Substitutions in a nanobody against a putative transcriptional regulator from Marinitoga

The target, a putative transcriptional regulator from Marinitoga: MDNCDLLADIFKALSHPTRLRILKILNNKECNILEISEKLGLTQSSISQHIKILEDVGLIKKEKVGNIVYCELKYPHIFELFDDAKNIIHSELKSAHSIINNE

The starting nanobody (VHH): QVQLVESGGGSVQPGGSLRLSCVVSGYTISKGAMGWFRQVPGKGLEWVSGIRGSTGRKYYADSVKGRFTISQDNAKNTVYLQMNSLKPEDTAMYYCAAGEYLSYDPDLYHYWGKGTQVTVSS

The two are predicted to dock like this:
């Protein structure tokens, strides 16, 4: 692919468990920083840093309503990547069990 | 409590058509993944088709491509399988399944219907 640098930026943004959990939360509804902080048990400062990373690559967008900033998914099809990754993980686990149990 | 209820099965001649419905309660189909599986007695489950609820992207097993169409109606929280040009080898119990991830592997689906029988014979 001619744009492997851009592709890598997306994968780097996805390569943190907290950011994956943030995306799953936003799949249910838009949320402000406080709501995400409470759901994940992390500081608002930490969540804000993760949100910035996701926003910089275009996976989420922010909207200010009064003094509150809400986050929402920009591209719901990101979960097709989650599907593919989960199927790879599951296939590897099944293969490892088969090797161990192959008698 | 999550419930999946299939309907629309029956007996048809080869070349006929049926439309299966899967009415879902307690689970929002637009937030997850839905699959159709089928089973002949004494055999394992065979993946037939799937849909990623958030995008509507559709997937088909090679054996049904061009003949079957999966679709969703988010307002009714219902998934459909339109089955055209039916063959005797399509005879099976058809199940709908729901889970967080779209997969051809039944192990990744958490919720299952009781199934609806499809019989294709002359």
């Amino acid at each position: 692919m001619d744009n492997c640098d851009l592709l890598a930026d997306i994968f780097k943004a996805l390569s943190h468990p907290t950011r994956l959990r943030i995306l799953k939360i936003l799949n249910n509804k838009e949320c402000n920083i406080l709501e995400i902080s409470e759901k994940l048990g992390l500081t608002q400062s930490s969540i804000s840093q993760h949100i910035k990373i996701l926003e910089d690559v275009g996976l989420i967008k922010k909207e200010k309503v009064g003094n509150i900033v809400y986050c929402e998914l920009k591209y719901p099809h990101i979960f097709e990547l989650f599907d593919d990754a989960k199927n790879i993980i599951h296939s590897e686990l099944k293969s490892a069990h088969s090797i161990i149990n192959n008698e | 409590q999550v419930q999946l209820v299939e309907s629309g099965g029956g007996s048809v001649q080869p070349g006929g058509s049926l439309r299966l419905s899967c009415v879902v309660s307690g689970y929002t189909i637009s937030k997850g993944a839905m699959g159709w599986f089928r089973q002949v007695p004494g055999k394992g489950l065979e993946w037939v088709s799937g849909i990623r609820g958030s995008t509507g992207r559709k997937y088909y097993a090679d054996s049904v491509k061009g003949r079957f169409t999966i679709s969703q109606d988010n307002a009714k929280n219902t998934v459909y399988l339109q089955m055209n040009s039916l063959k005797p080898e399509d005879t099976a119990m058809y199940y709908c399944a729901a889970g967080e991830y779209l997969s051809y592997d039944p192990d990744l689906y958490h919720y299952w219907g009781k199934g609806t029988q499809v019989t294709v014979s002359s």

The site is helical. It includes target Lys24, Asn27 and Asn28 and a stretch from Pro76 to Lys94, where acidic Glu80, Asp83 and Asp84 give way to Lys86, Asn87 and His90. Numbering is sequential along each chain, with no antibody scheme, and every substitution is in the binder. All structures and outcomes here are computed, and none comes from a measurement.

Problem: In CDR3, Tyr101 hydrogen-bonds to target Lys24 and rests against Phe82 and Lys86, while binder Tyr104 grazes target Asn87 and Ser91. Is Y101Q with Y104W predicted to be affinity-enhancing, affinity-reducing or affinity-neutral?

Solution: Affinity-reducing, and the variant has no reliable modelled placement. Losing the ring at 101 may be responsible, but this step cannot separate the substitutions.

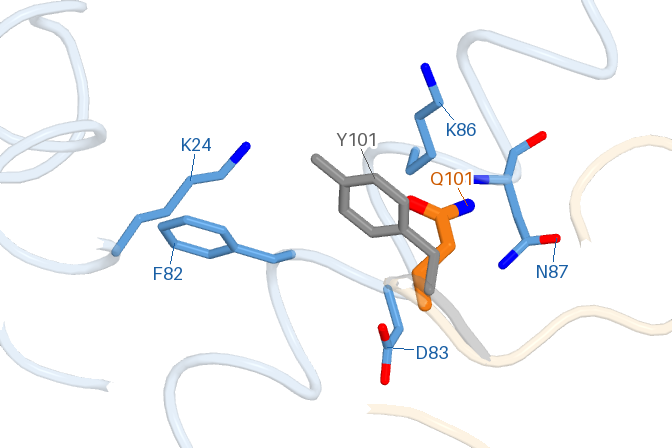
Y101Q is overlaid on the earlier pose, with the old side chain gray, the new one orange and target residues, including Lys24, Phe82 and Lys86, blue. The close-ups each come from a single predicted structure, whose polar contacts are dashed; the text counts only contacts that most of the models share.

Problem: Y101V alone replaces the same tyrosine, which meets target Lys24, Phe82 and Lys86. Does it leave binding unchanged?

Solution: No, predicted binding goes down, again without a dependable pose. Valine and glutamine both lack tyrosine's reach and flat ring, which this spot probably favors.

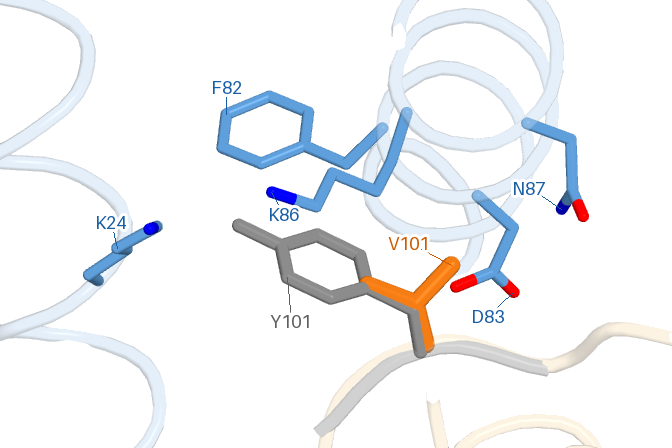
Y101V is overlaid on the earlier pose beside target Lys24, Phe82 and Lys86.

Problem: Thr55 in CDR2 lies against target His77 and hydrogen-bonds to Glu80. Which direction does affinity move with T55S?

Solution: Upward, by prediction, and T55S is carried forward. Ser55 keeps both contacts, and binder Arg52 now leans on target Phe79. Dropping a methyl group while keeping the hydroxyl may let the loop settle better.

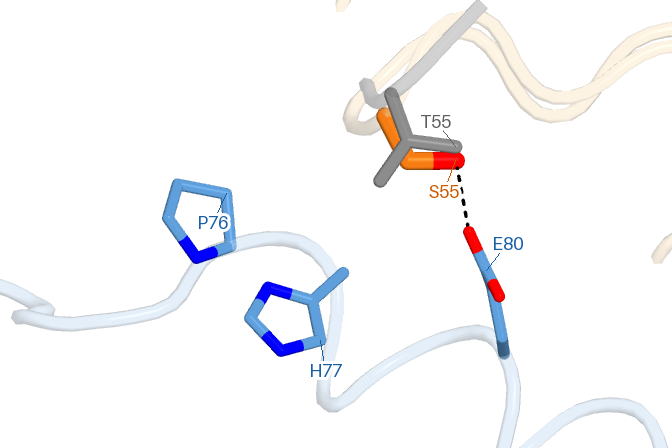
T55S is shown with target Pro76, His77 and Glu80.

Problem: In CDR3, Leu102 touches target Asp83, and its backbone hydrogen-bonds to Asp83 and Asn87. Binder Leu108 covers target Lys86 and His90. Imagine the best design so far with L102F and L108V. How would its affinity compare?

Solution: Predicted affinity is much lower, with no trustworthy pose. The ring may crowd position 102, or valine may fall short at 108.

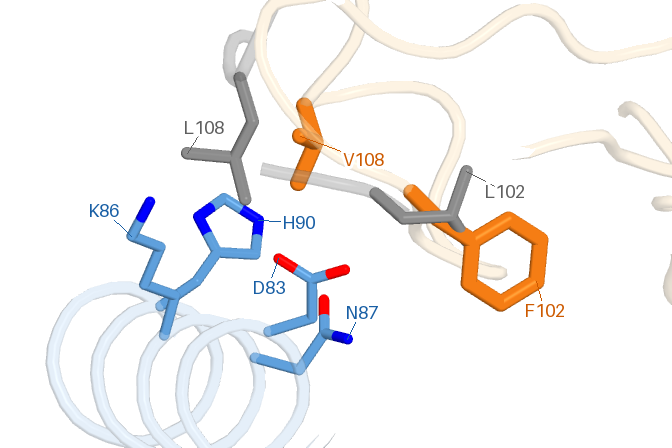
L102F and L108V are shown with target Asp83, Lys86, Asn87 and His90.

Problem: Asp105 in CDR3 touches and hydrogen-bonds to target His90 and forms a salt bridge with Lys94. Binder Tyr101 meets target Lys24, Phe82 and Lys86. Is Y101W with D105Y affinity-enhancing, affinity-reducing or affinity-neutral?

Solution: Roughly affinity-neutral in the prediction, so the pair is not kept. Trp101 preserves the packing but loses the bond to target Lys24. Tyr105 lies along target His90, Ser91 and Lys94 and hydrogen-bonds to Ser91, while binder Asp107 gains a bond to target His90. Gains and losses may cancel.

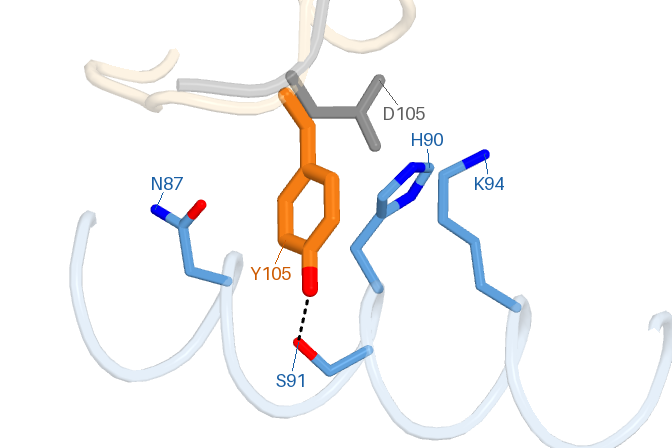
D105Y is shown with target His90, Ser91 and Lys94.

Problem: In CDR2, Arg52 touches target Phe79 and forms a salt bridge with Asp83, while binder Ser55 meets target His77 and Glu80. Does R52S with S55K leave binding unchanged?

Solution: No, predicted binding drops sharply, and the binder cannot be placed with confidence. Lysine might seem suited to this acidic patch, but the pair removes both a bridging arginine and a small hydroxyl side chain, and either loss could matter.

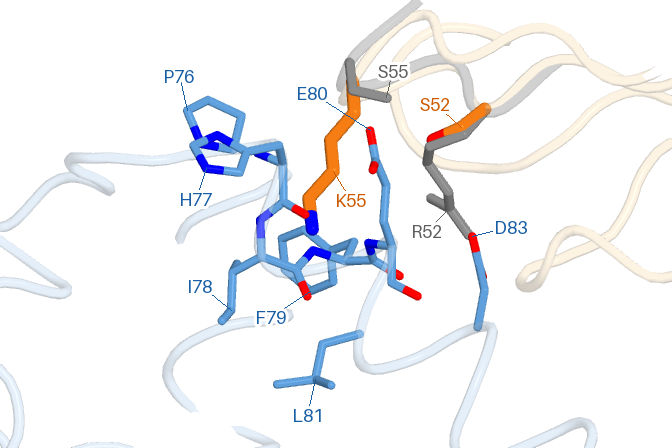
R52S and S55K are overlaid on the earlier pose near target His77, Phe79, Glu80 and Asp83.

Problem: Tyr59 in CDR2 only brushes target Glu80, and Tyr104 in CDR3 grazes target Asn87 and Ser91. Which direction does affinity move with Y59K and Y104D?

Solution: Predicted affinity moves upward, and both are carried forward. Neither new residue holds a steady contact, but binder Arg57 switches its salt bridge from target Glu80 to Asp84. Longer-range charge attraction may help, though neither substitution can be credited alone.

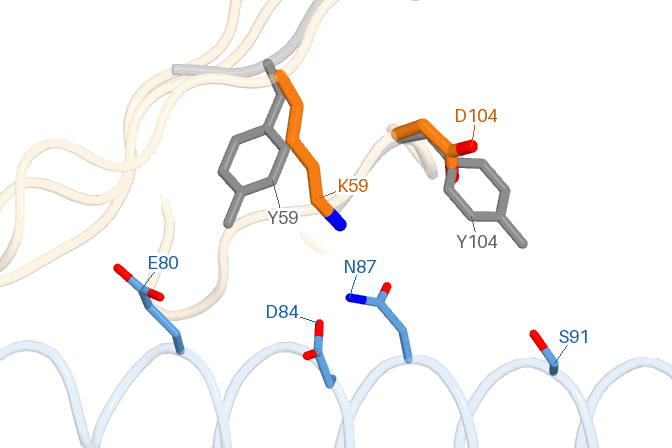
Y59K and Y104D are shown with target Glu80, Asp84, Asn87 and Ser91.

Problem: Leu102 sits on target Asp83, with backbone bonds to Asp83 and Asn87, and Asp107 in CDR3 hardly reaches target His90. Imagine a version differing only by L102K and D107R. How would its affinity compare?

Solution: Predicted affinity is lower. Lys102 keeps the old contacts and adds a salt bridge to target Glu80, which binder Arg52 now also touches, but binder Arg57 loses its bridge to target Asp84. Arg107 hydrogen-bonds to target His90 yet presses against the positive Lys94. Repulsion and the lost bridge may outweigh the gains.

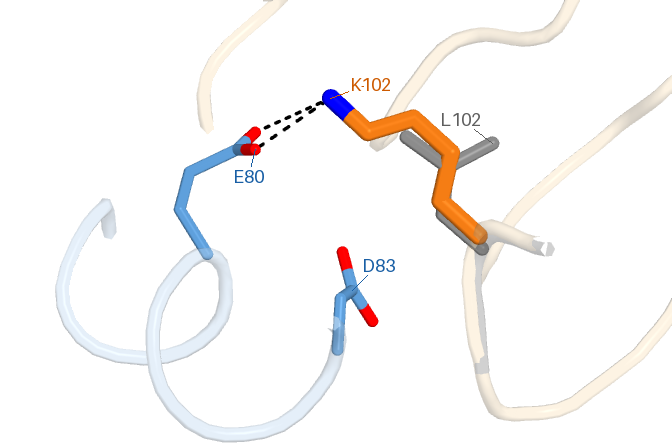
L102K is shown with target Glu80 and Asp83.

Problem: Binder Arg52 and Leu102 both engage target Asp83, along with Phe79 and Asn87 respectively. Is R52T with L102I affinity-enhancing, affinity-reducing or affinity-neutral?

Solution: Strongly affinity-reducing as computed, with no reliable pose. Both steps that remove Arg52 fare badly, suggesting that its salt bridge matters, although each includes a second substitution.

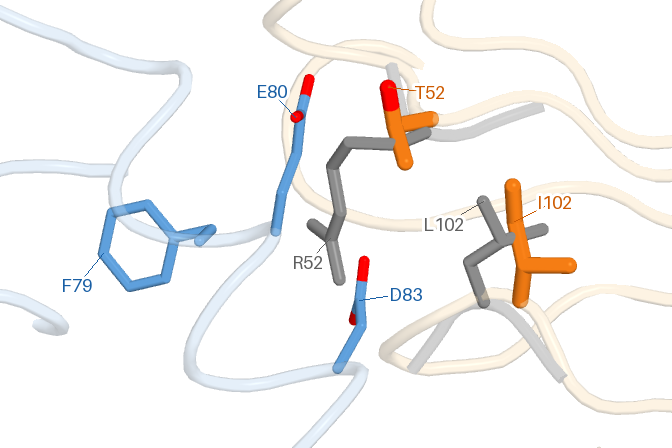
R52T and L102I are overlaid on the earlier pose near target Phe79, Glu80 and Asp83.

Problem: Binder Ser55 nestles against target His77 and Glu80, hydrogen-bonding to the latter. Does S55D leave binding unchanged?

Solution: No, predicted binding falls steeply, and no convincing pose emerges. The likely reason is that a hydrogen-bond donor, which serine and threonine both supply, gives way to a negative charge beside target Glu80.

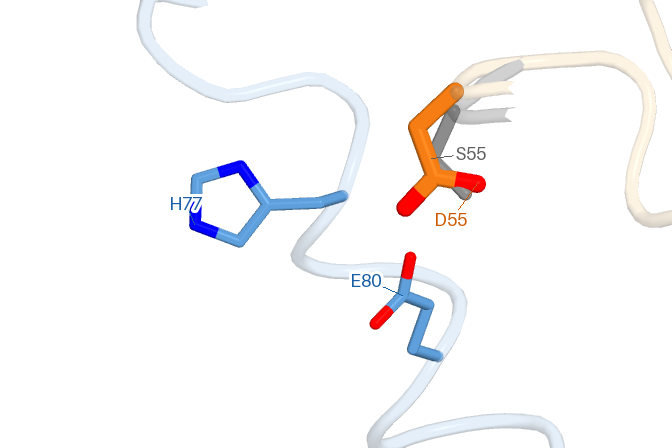
S55D is overlaid on the earlier pose beside target His77 and Glu80.

Problem: Arg57 in CDR2 lies on target Glu80 and pairs with Asp84, while Ser103 in CDR3 hydrogen-bonds to target Asn87. Which direction does affinity move with R57K and S103Y?

Solution: Far downward in the prediction, leaving the placement uncertain. Lysine keeps the charge but may miss arginine's bonding geometry, and tyrosine may be too large at 103.

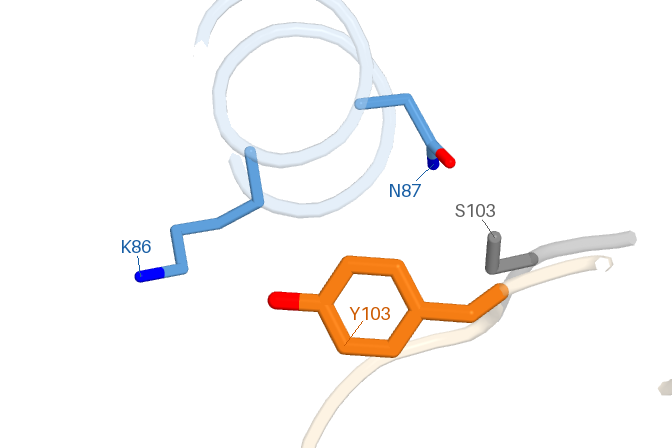
S103Y is shown with target Lys86 and Asn87.

Problem: Binder Asp105 still touches and hydrogen-bonds to target His90 and bridges to Lys94. Imagine the best design so far changed only by D105Y. How would its affinity compare?

Solution: Predicted affinity is much lower, with no dependable pose. Losing the salt bridge could contribute, but the same substitution is tolerated in the earlier step with Y101W, so the surrounding sequence seems to matter.

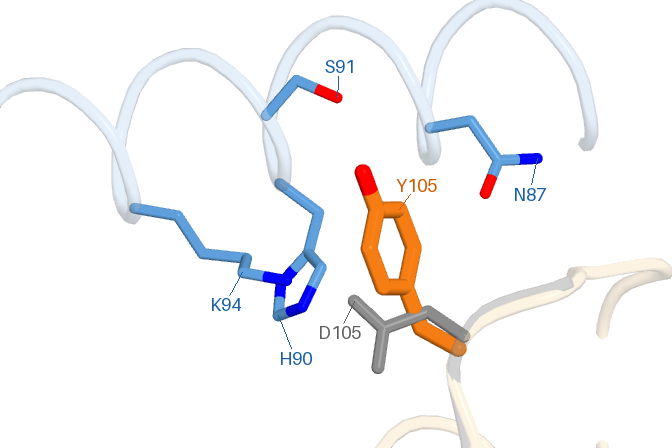
D105Y is overlaid on the earlier pose near target His90, Ser91 and Lys94.

Problem: Gly32 in CDR1 has no lasting contact with the target. Is G32Y affinity-enhancing, affinity-reducing or affinity-neutral?

Solution: About affinity-neutral as modelled, so glycine stays. Tyr32 hydrogen-bonds to target Asn28, while binder Ser54 loses its bond to the backbone of target Pro76, plausibly an even trade.

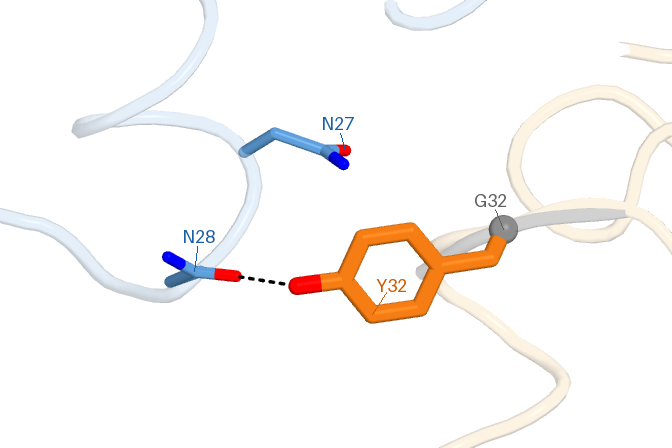
G32Y is shown with target Asn27 and Asn28.

Problem: Binder Asp105 engages target His90 and Lys94, whereas His110 in CDR3 makes no steady target contact. Does D105Y with H110Q leave binding unchanged?

Solution: No, predicted binding goes up, and both are carried forward. Tyr105 lies against target His90 and Lys94 and hydrogen-bonds to Ser91. Binder Asp107 takes over the hydrogen bond to target His90 and the salt bridge to Lys94. Only H110Q separates this variant from the much poorer one with D105Y alone, yet Gln110 has no steady target contact, so the contacts do not explain its effect.

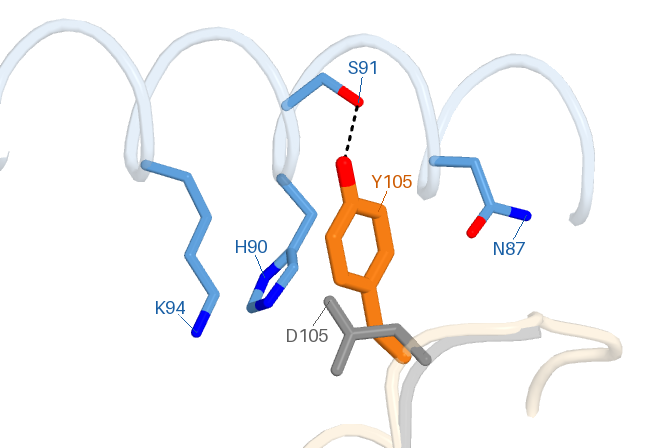
D105Y is shown with target Asn87, His90, Ser91 and Lys94.

Problem: Binder Leu102 rests on target Asp83 and bonds through its backbone to Asp83 and Asn87. Which direction does affinity move with L102F alone?

Solution: Downward, by prediction. Phe102 retains those contacts, but binder Arg52 no longer touches target Phe79. The ring may disturb the arginine, which shares target Asp83 with it.

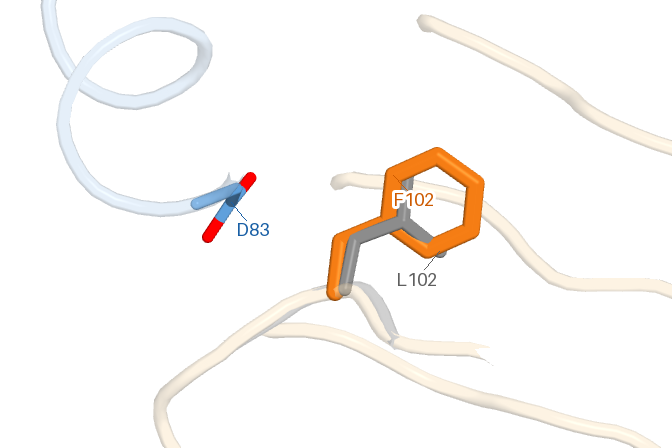
L102F is shown with target Asp83.

Problem: Binder Leu102 meets target Asp83 and Asn87, and binder Leu108 covers target Lys86 and His90. Imagine a version differing only by L102V and L108W. How would its affinity compare?

Solution: Predicted affinity is much lower. Both positions keep their contacts, and binder Arg57 and Lys59 gain salt bridges to target Glu80 and Asp84 respectively. However, binder Tyr105 loses its bond to target Ser91, and binder Asp107 its bonds to target His90 and Lys94. The altered side-chain sizes may shift this part of CDR3.

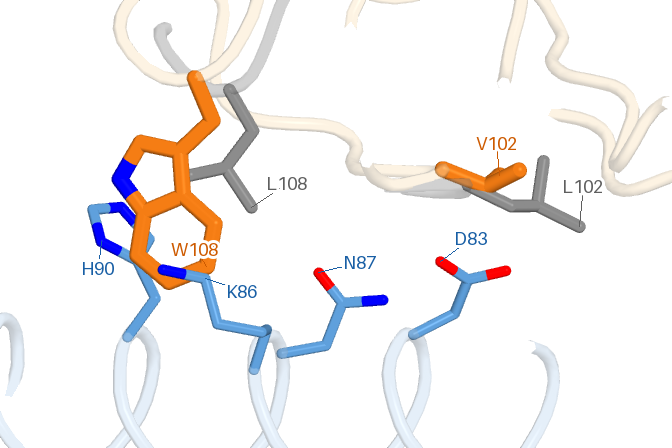
L102V and L108W are shown with target Asp83, Lys86, Asn87 and His90.

Problem: Lys31 in CDR1 bonds through its backbone to target Asn27, touches Asn28 and hydrogen-bonds to that residue's backbone. Binder Tyr105 meets target His90, Ser91 and Lys94. Is K31H with Y105L affinity-enhancing, affinity-reducing or affinity-neutral?

Solution: Strongly affinity-reducing in the prediction. His31 keeps similar contacts, now bonding to the side chain of target Asn28. Leu105 touches only target His90, and binder Asp107 loses its bonds to target His90 and Lys94. The thinner CDR3 network is a plausible cause, though K31H may contribute.

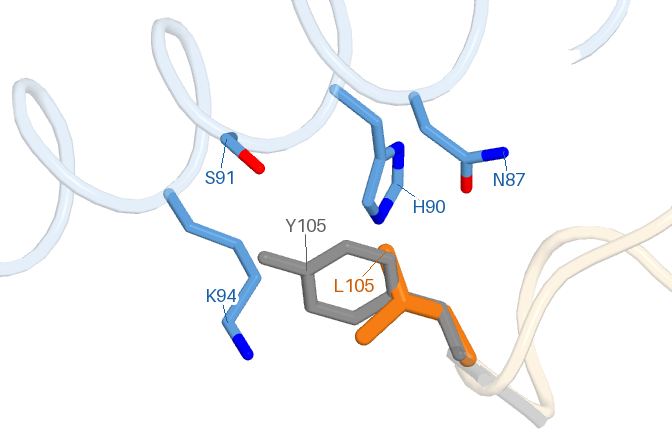
Y105L is shown with target His90, Ser91 and Lys94.

The best design overall carries T55S, Y59K, Y104D, D105Y and H110Q: QVQLVESGGGSVQPGGSLRLSCVVSGYTISKGAMGWFRQVPGKGLEWVSGIRGSSGRKKYADSVKGRFTISQDNAKNTVYLQMNSLKPEDTAMYYCAAGEYLSDYPDLYQYWGKGTQVTVSS

It is predicted to bind far better than the starting nanobody, with moderate confidence in the modelled interface.

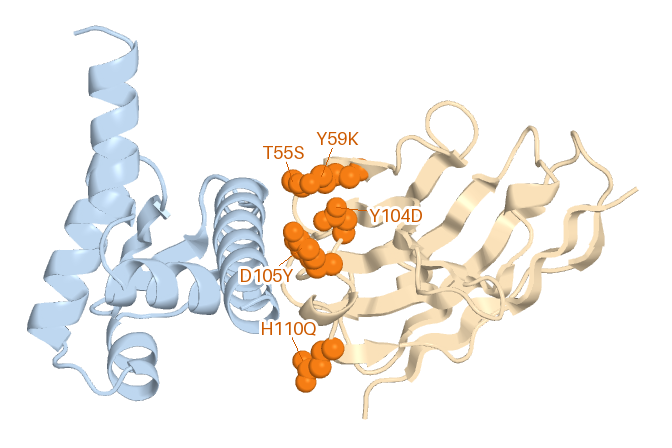
The final complex is shown with the target pale blue, the binder pale orange and the side chains that differ from the start as orange spheres.

Against the target's acidic patch, the predictions favor arginines at binder positions 52 and 57, paired with target Asp83 and Asp84, although neither is tested alone. Position 55 does best with serine, a small donor for target Glu80, and poorly with aspartate. At the other part of the site, binder Lys31 holds target Asn27 and Asn28, and binder Glu100 pairs with target Lys24.

In CDR3, the predictions favor an aromatic ring at 101 against target Phe82 and Lys86, and retaining leucine at 102 and 108 and serine at 103. Binder Tyr105 and Asp107 together engage target His90, Ser91 and Lys94, but that tyrosine brings a predicted gain only alongside Gln110. Binder Lys59 and Asp104 help as a pair without steady contacts. The predictions argue against removing the ring at 101 or adding one at 102 and, less certainly, against placing positive charge beside target Lys94 or disrupting the bonds around target His90.